Reshaping a minibinder against a UspA family protein

The starting design is an 82-residue minibinder that lays one of its strands alongside a strand of its target, a nucleotide-binding universal stress protein of the UspA family. Every structure and every change in binding described here comes from prediction, and none has been measured in an experiment.

Target sequence: MEEALPTPRSIIVGIDGSEPSRAALRYAAEIGPKLGLPVEAVVVWDYPTLAWGDAYYYPESAESLRSNAERLLAVEVERAFPAGTPAWLRTGIRQGGAAHELIDASRDAAMLVVGTRGHGGFTGLLLGSVSSSCVSHAHCPVLVVRGEASISAEETS

Starting design: MYILVYPDGSEKRFETLEELKKEAVEIASKEGGLVGIAKDKDGKPKIILFFNPINKDGKKLSKEEIEEIIKYFLEIFEKLRQ

A model of the two together, with the target as the first chain:
């Protein structure tokens, strides 16, 4: 009977389908196995914010929104690991504001990994609203990953 | 090369991990507030680690705790390709 043992901690990576979040997953996948820590890829979904004049257009059901989040997560995991999901990778779906849910999850995490678009400023790194909030409020260290700008080197037209 | 991002947003570059570690521990211990560290390969770092030297209870971390965090992440930076 195990008593007083700490709960295993994981590296949590936020996934939203953007190139920065894909880069975040790649870095988390490199770090986790090297440290002997599991990696949990998380998609956060929420109800859309309705604008004036558009409020009645097309509200999605919770089931549909969750299913879209599950599909996104599956697509991004397949993209990162086409040979199959590694044993050290876990996945999760959360509902709510993206920053709030990632900050909440960080209470039990060894590290939170998030992507951001990077340009401007003296550091060349510009934090988005989610990454900025996570950096300021997470309960663990935050690794911020800049997505690489898409370079059209193969586009000669 | 290694970059330390100070709480005021300024940066300083270091050639060795030991130099960065010493400065990061001192800044995190004294100032509180957000500290960033990065490994620079081509002038535009792709990853930056941020941490707050204030624990979950709102108290400053000890020098030993800050040292552990920094040592841990500098070891990660050594192992990563950037």
């Amino acid at each position: 009977m195990e008593e007083a043992l700490p709960t295993p901690r994981s590296i949590i990576v936020g996934i939203d389908g953007s190139e920065p979040s894909r880069a975040a997953l790649r870095y988390a996948a490199e770090i986790g196995p090297k440290l002997g820590l599991p990696v949990e890829a998380v998609v956060v979904w929420d109800y859309p914010t309705l604008a004036w004049g558009d409020a009645y257009y097309y509200p999605e059901s919770a089931e549909s929104l969750r299913s879209n989040a599950e599909r996104l997560l599956a697509v991004e995991v397949e993209r990162a690991f086409p040979a199959g999901t590694p044993a050290w990778l876990r996945t999760g779906i959360r509902q709510g504001g993206a920053a709030h849910e990632l900050i909440d999850a960080s209470r039990d995490a060894a590290m939170l990994v998030v992507g951001t678009r990077g340009h401007g400023g003296f550091t060349g790194l510009l934090l988005g609203s989610v990454s900025s909030s996570c950096v300021s409020h997470a309960h663990c260290p935050v690794l911020v990953v800049r997505g690489e700008a898409s370079i059209s080197a193969e586009e000669t037209s | 090369m290694y970059i330390l991002v100070y709480p005021d947003g300024s940066e300083k570059r270091f050639e060795t991990l030991e130099e960065l570690k010493k400065e990061a521990v001192e800044i995190a211990s004294k100032e509180g507030g957000l500290v960033g560290i990065a490994k620079d390969k081509d002038g535009k770092p792709k990853i930056i680690l941020f941490f707050n030297p204030i624990n979950k209870d709102g108290k400053k971390l000890s020098k030993e705790e800050i040292e552990e965090i920094i040592k841990y992440f500098l070891e990660i930076f050594e192992k990563l390709r950037q």

The binder's Lys46, Ile48 and Phe50 pair backbone to backbone with the target's Arg146, Val144 and Val142. Beside this pairing, the binder's second helix and the loop after it rest against a target helix that carries Tyr27, Glu30, Ile31, Lys34 and Leu35. Each variant is compared with the reference, the best design so far. Replacements are always in the binder.

Problem: What does Asn52Leu, in the loop after the pairing strand, do to predicted affinity?

Solution: It falls sharply. Asn52 only grazes the target's Ser136, and the leucine variant cannot be placed reliably. Leucine gives up the amide's hydrogen bonding, which may matter in a loop, but so faint a contact does not explain the loss.

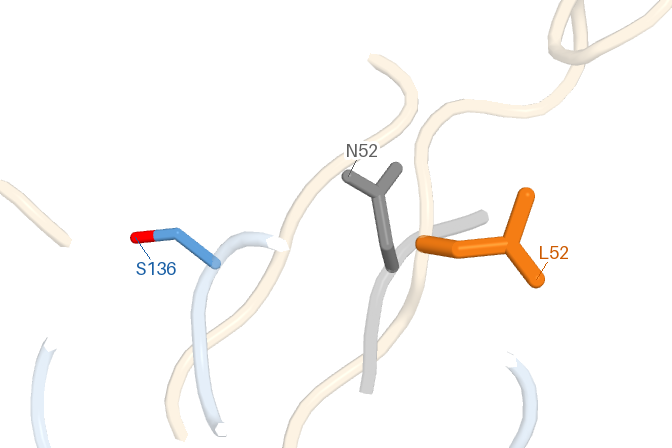
Asn52Leu laid onto the earlier design's pose near the target's Ser136, with the old side chain gray, the new one orange and target residues blue. Throughout, dashed lines are the polar contacts of just the one model drawn; only those that persist from model to model count as bonds in the text.

Problem: How does the design fare with Glu11Ser/Leu49Val/Ile76Phe, spread over two strands and the second helix?

Solution: Predicted affinity decreases greatly, and no dependable pose emerges. In the reference, Glu11 touches the target's Thr123, Leu49 meets Leu143, and Ile76 lies against Ile31 and Leu35. A phenyl ring might crowd that helix contact, though the two shortened side chains could also be responsible.

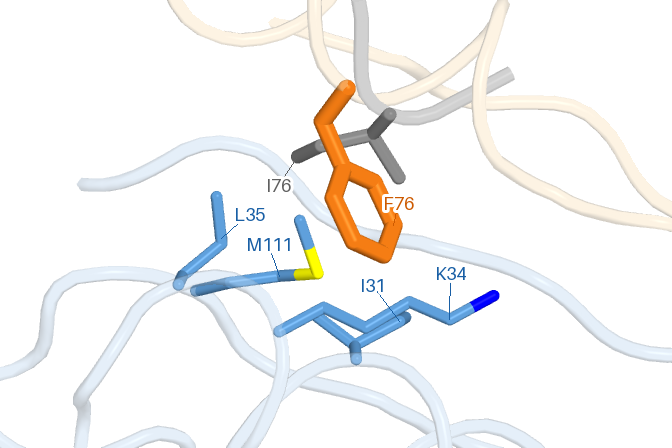
Ile76Phe with the target's Ile31, Lys34, Leu35 and Met111.

Problem: What follows from Lys46Tyr, just before the pairing strand?

Solution: Predicted affinity decreases. Lys46 holds the target's Arg146 through its backbone, which tyrosine could in principle do too. With the variant's pose uncertain, the contacts offer no explanation.

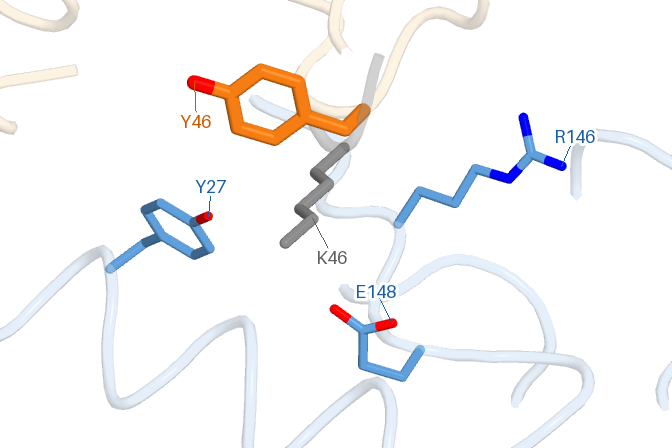
Lys46Tyr with the target's Tyr27, Arg146 and Glu148.

Problem: What is the effect of Leu80Phe, just past the second helix?

Solution: The result is a large decrease in predicted affinity. Leu80 nestles against the target's Tyr27, Glu30 and Ile31, whereas the variant finds no trustworthy placement. Both side chains are hydrophobic, so the site probably prefers leucine's shape to a broad, rigid ring.

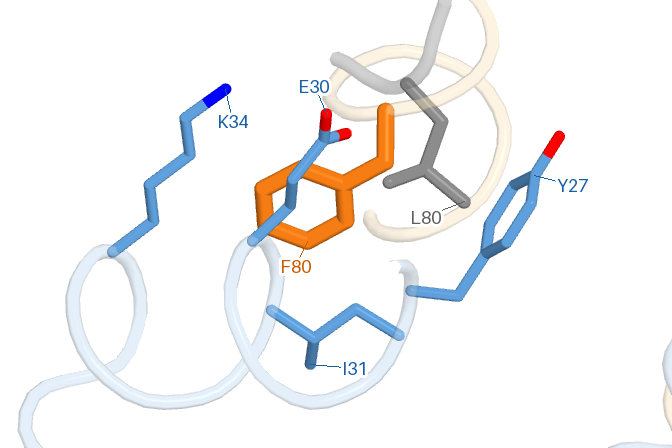
Leu80Phe with the target's Tyr27, Glu30, Ile31 and Lys34.

Problem: Where does Lys46Asp/Ile48Tyr/Leu49Ile, along the pairing segment, leave the design?

Solution: Predicted affinity is about the same. Asp46 keeps the backbone pairing and adds a salt bridge to the target's Arg146 and a hydrogen bond to Tyr27. Tyr48 reaches His119 as well as Leu125, Ile49 still meets Leu143, and the binder's Phe50 gains Leu125. The new contacts bring no net benefit, perhaps because polar groups must shed water to form them. The starting design remains the reference.

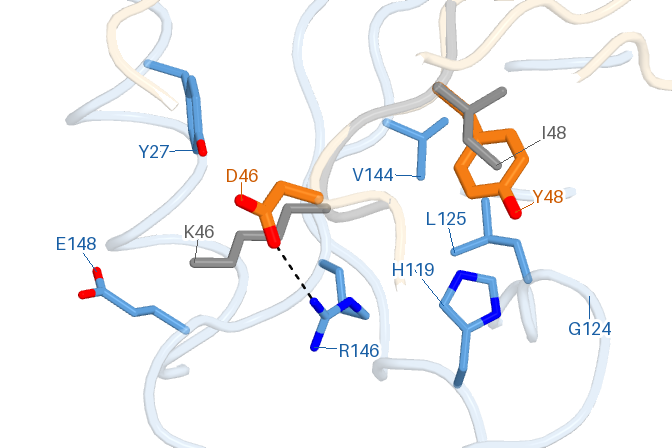
Ile48Tyr and Lys46Asp with target residues including Tyr27, His119, Leu125 and Arg146.

Problem: What happens with Glu11Asn/Lys44Phe/Tyr72Asn, in a strand, a loop and the second helix?

Solution: Predicted affinity holds roughly steady, and the reference stays. Asn11 still touches the target's Thr123. Phe44 keeps the backbone hydrogen bond to Arg146 and adds packing against His119 and Gly124, while Asn72 loses the hold that tyrosine has on Leu35. Gain and loss may cancel.

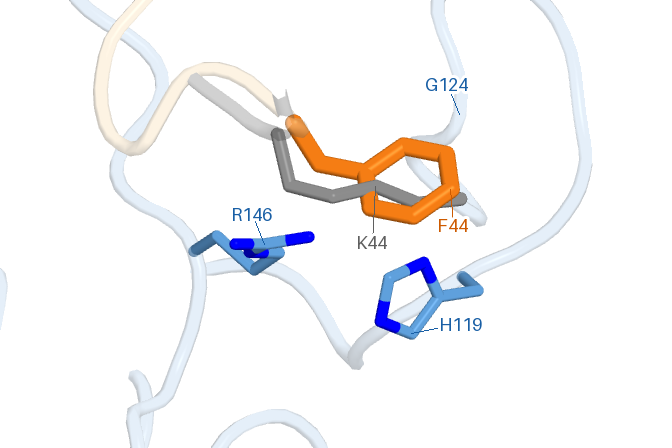
Lys44Phe with the target's His119, Gly124 and Arg146.

Problem: How does Phe50Asp/Lys56Tyr, in the pairing strand and the following loop, compare?

Solution: Predicted affinity drops steeply, leaving no reliable pose. Replacing Lys56 removes a positive charge from near the target's Arg9, which might seem helpful. But Phe50 covers the target's Val135 and Val144, and a charged aspartate suits those nonpolar side chains poorly. That is the likelier cause, although neither replacement is tried alone.

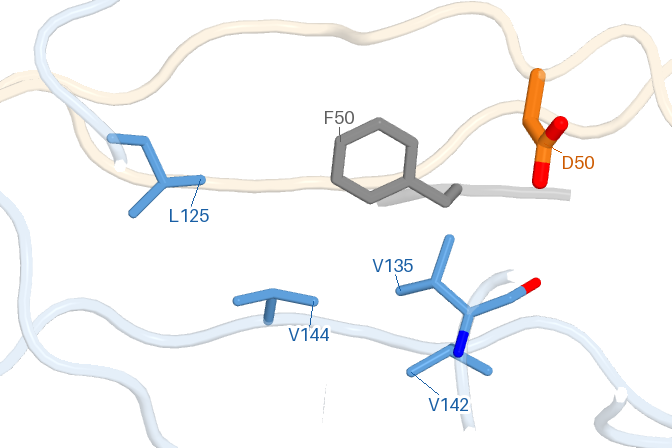
Phe50Asp laid onto the earlier design's pose, with the target's Leu125, Val135, Val142 and Val144.

Problem: What comes of Ile47Val/Lys56Ser/Arg81Val, in the pairing strand and two loops?

Solution: A decrease in predicted affinity. In the reference, Ile47 contacts the target's Tyr27, Leu143 and Val145, Lys56 lies near Arg9, and Arg81 has no lasting partner. The variant's placement is too uncertain to show which change matters.

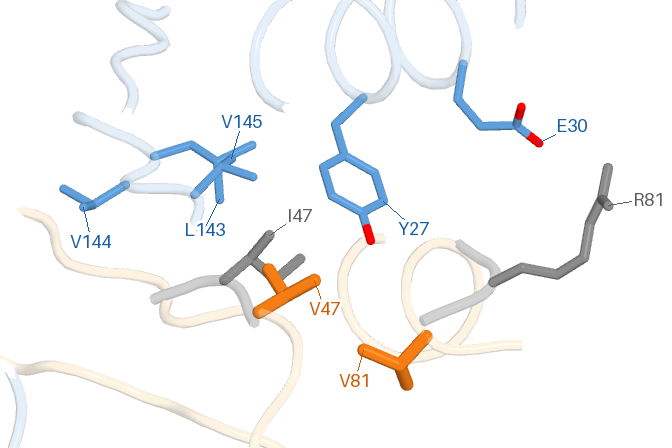
Ile47Val and Arg81Val with the target's Tyr27, Glu30, Leu143, Val144 and Val145.

Problem: What does Lys79Leu, at the end of the second helix, do?

Solution: Predicted affinity increases, and this variant becomes the reference. Like the lysine, Leu79 packs against the target's Lys34 and forms a backbone hydrogen bond with it, but it also reaches Leu35. Extending the nonpolar contact and removing a positive charge beside Lys34 are both plausible reasons. Elsewhere, the binder's Leu49 and Tyr72 now touch the target's Met111, and Lys56 touches His139.

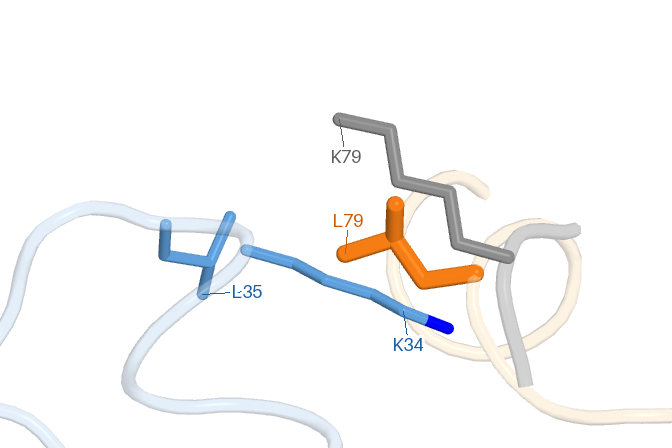
Lys79Leu with the target's Lys34 and Leu35.

Problem: What is the outcome of Ile48Val/Tyr72Phe, in the pairing strand and second helix?

Solution: Predicted affinity rises, and both replacements are carried forward. Val48 keeps the pairing with the target's Val144 and the contact with Leu125, and adds Thr123. Phe72 meets Leu35 and Met111 just as tyrosine does, while the binder's Leu49 loses Met111. Valine suits strands, and a ring without a hydroxyl suits nonpolar neighbors, so either could contribute.

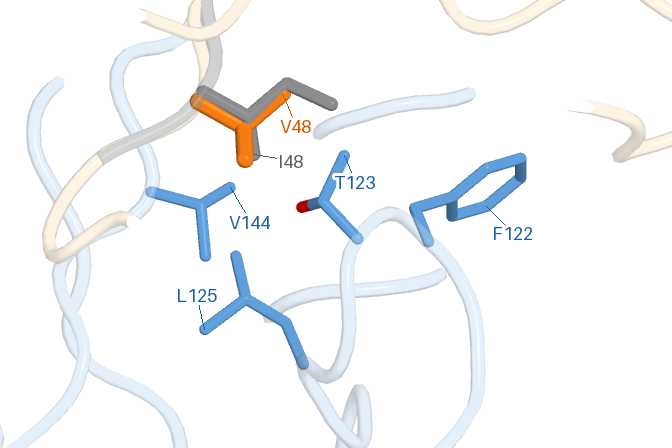
Ile48Val with the target's Phe122, Thr123, Leu125 and Val144.

Problem: How does Glu11Arg/Lys46Met/Leu79Glu, in a strand, a loop and the second helix, perform?

Solution: Predicted affinity decreases. Arg11 still touches the target's Thr123 but lacks the hydrogen bond that Glu11 makes to its backbone in the current reference. Met46 keeps its pairing and picks up Ile151. Glu79 retains leucine's contacts without forming a salt bridge to Lys34, so its charge may be a burden beside Leu35. The binder's Lys56 also loses His139, and Phe72 loses Leu35.

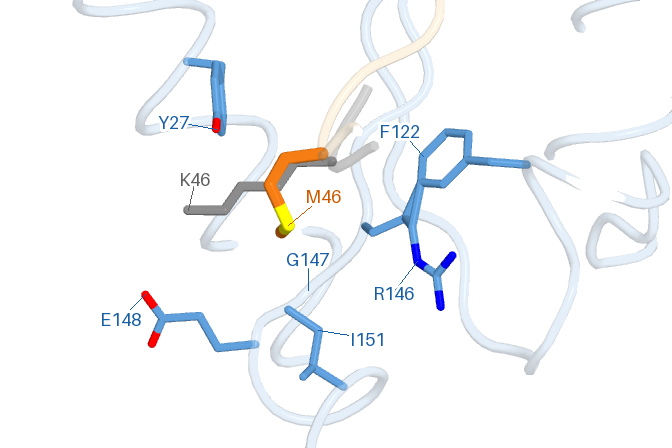
Lys46Met with target residues including Tyr27, Arg146 and Ile151.

Problem: What results from Ile3Leu/Pro45Lys/Leu80Gln, in the first strand and two loops?

Solution: Predicted affinity decreases markedly. Leu3 loses isoleucine's contact with the target's Thr123. Lys45 keeps the backbone hydrogen bond to Arg146, though without proline's rigidity. Gln80 retains Tyr27 but gives up Glu30 and Ile31, suggesting that a polar side chain fills leucine's place poorly. Any of these may share in the loss.

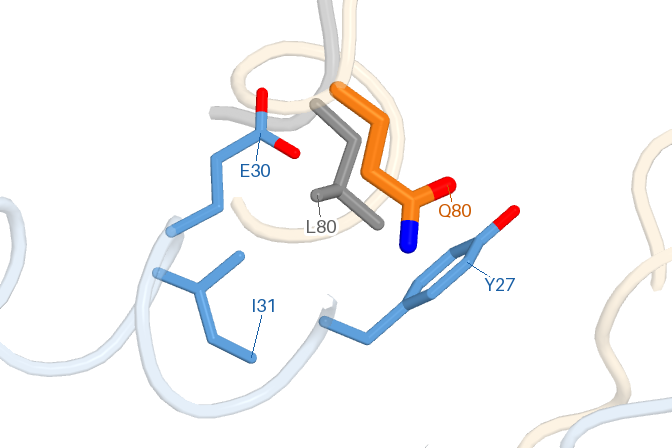
Leu80Gln with the target's Tyr27, Glu30 and Ile31.

Problem: What about Lys46Tyr/Leu80His, which puts a ring in each of two loops?

Solution: There is a large fall in predicted affinity. Tyr46 preserves the pairing with the target's Arg146, and the binder's Pro45 gains Thr123, but His80 keeps only Tyr27 of leucine's partners. This fits a preference for leucine at 80, although Lys46Tyr is unfavorable by itself in the starting design and may contribute here.

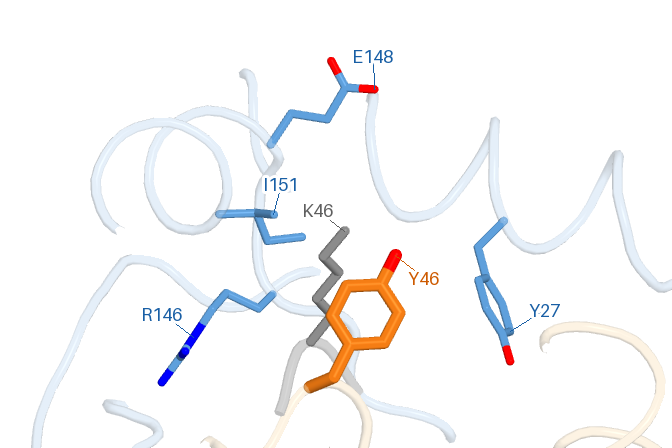
Lys46Tyr with the target's Tyr27, Arg146, Glu148 and Ile151.

Problem: How does the pairing strand respond to Ile47Lys/Leu49Phe?

Solution: Predicted affinity goes down. Lys47 keeps the target's Tyr27 but loses Leu143 and Val145, nonpolar partners ill suited to a charge. Phe49 spreads from Leu143 to Met111 and Pro141, while the binder's Phe72 loses Met111. The new ring may be competing for surface that is already covered.

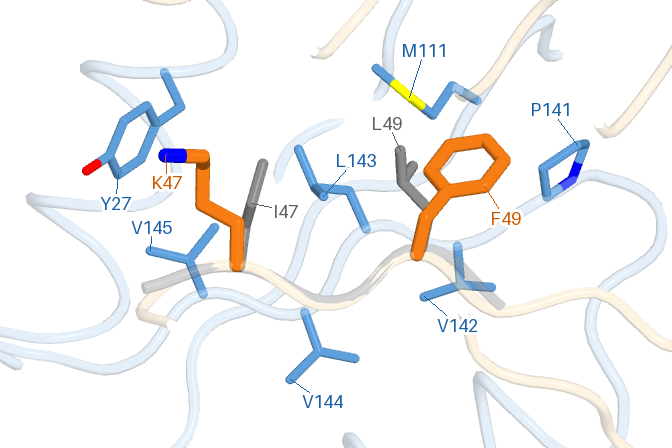
Ile47Lys and Leu49Phe with target residues including Tyr27, Met111, Pro141, Leu143 and Val145.

Problem: What does Glu11Arg/Ala38Ser/Lys44Trp, in two strands and a loop, bring?

Solution: Predicted affinity decreases. Neither Arg11 nor Ser38 keeps a steady target contact, whereas Glu11 hydrogen bonds to the target's Thr123 and Ala38 brushes it. Trp44 lies against Gly121 but loses the backbone hydrogen bond to Arg146. The missing hydrogen bonds plausibly outweigh the new packing.

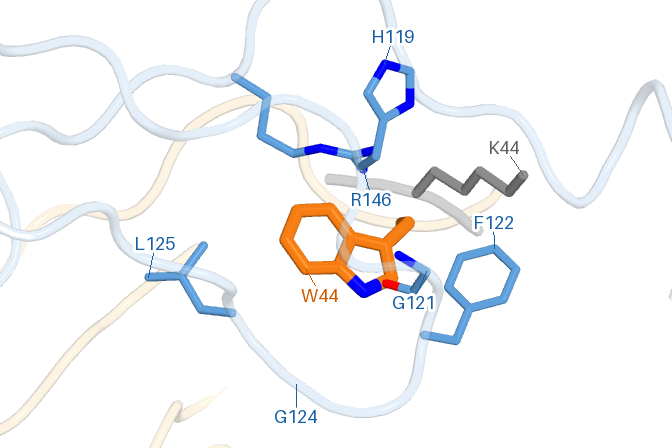
Lys44Trp with target residues including His119, Gly121 and Arg146.

Problem: What is the effect of Ile47Ala/Leu49Thr/Phe73Met, in the pairing strand and second helix?

Solution: Predicted affinity increases, making this the reference. Ala47, though small, keeps isoleucine's contacts with the target's Tyr27, Leu143 and Val145. Thr49 only skims Leu143 and its neighbors, Met73 takes over the contact with Pro141, and the binder's Arg81 gains a backbone hydrogen bond to Glu30. Less bulk may let the surfaces settle together. However, the earlier variants carrying Ile47Val or Leu49Val lose predicted affinity, so shrinking is no general rule, and the credit belongs to the combination.

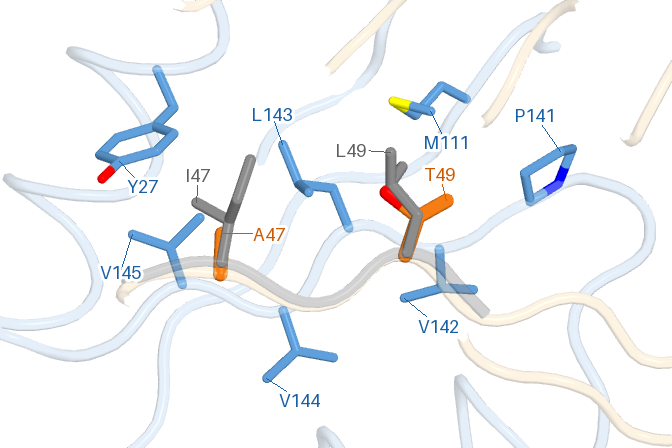
Ile47Ala and Leu49Thr with target residues including Tyr27, Met111, Pro141, Leu143 and Val145.

That variant is the best design overall, carrying Ile47Ala/Ile48Val/Leu49Thr/Tyr72Phe/Phe73Met/Lys79Leu. Its interface is modelled with confidence, and its predicted affinity is far above that of the start.

Final design: MYILVYPDGSEKRFETLEELKKEAVEIASKEGGLVGIAKDKDGKPKAVTFFNPINKDGKKLSKEEIEEIIKFMLEIFELLRQ

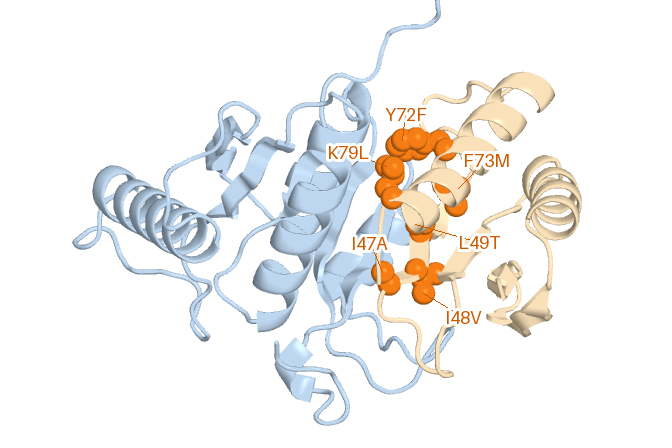
The whole final complex, with the target pale blue, the binder pale orange and side chains that differ from the start as orange spheres.

For this target, the predictions favor a binder whose positions 46, 48 and 50 pair with the backbone of the target's Arg146, Val144 and Val142. Along that strand they favor compact, uncharged side chains at 47 to 49, and phenylalanine at 50 to cover the target's Phe122, Val135 and Val144. Against the target's helix and the nearby Met111 and Pro141, they favor nonpolar side chains: Phe72, Met73, Ile76, Leu79 and Leu80. At the edges, the best design keeps Glu11 and Asn52, which hydrogen bond to the backbone of the target's Thr123 and Ser136.

The clearest evidence comes from single replacements, which support leucine at 79 and argue against leucine at 52, tyrosine at 46 and phenylalanine at 80. Less directly, the combined variants argue against polar residues at 80, arginine at 11, and charges at 47, 50 or 79, where the binder meets nonpolar target surface.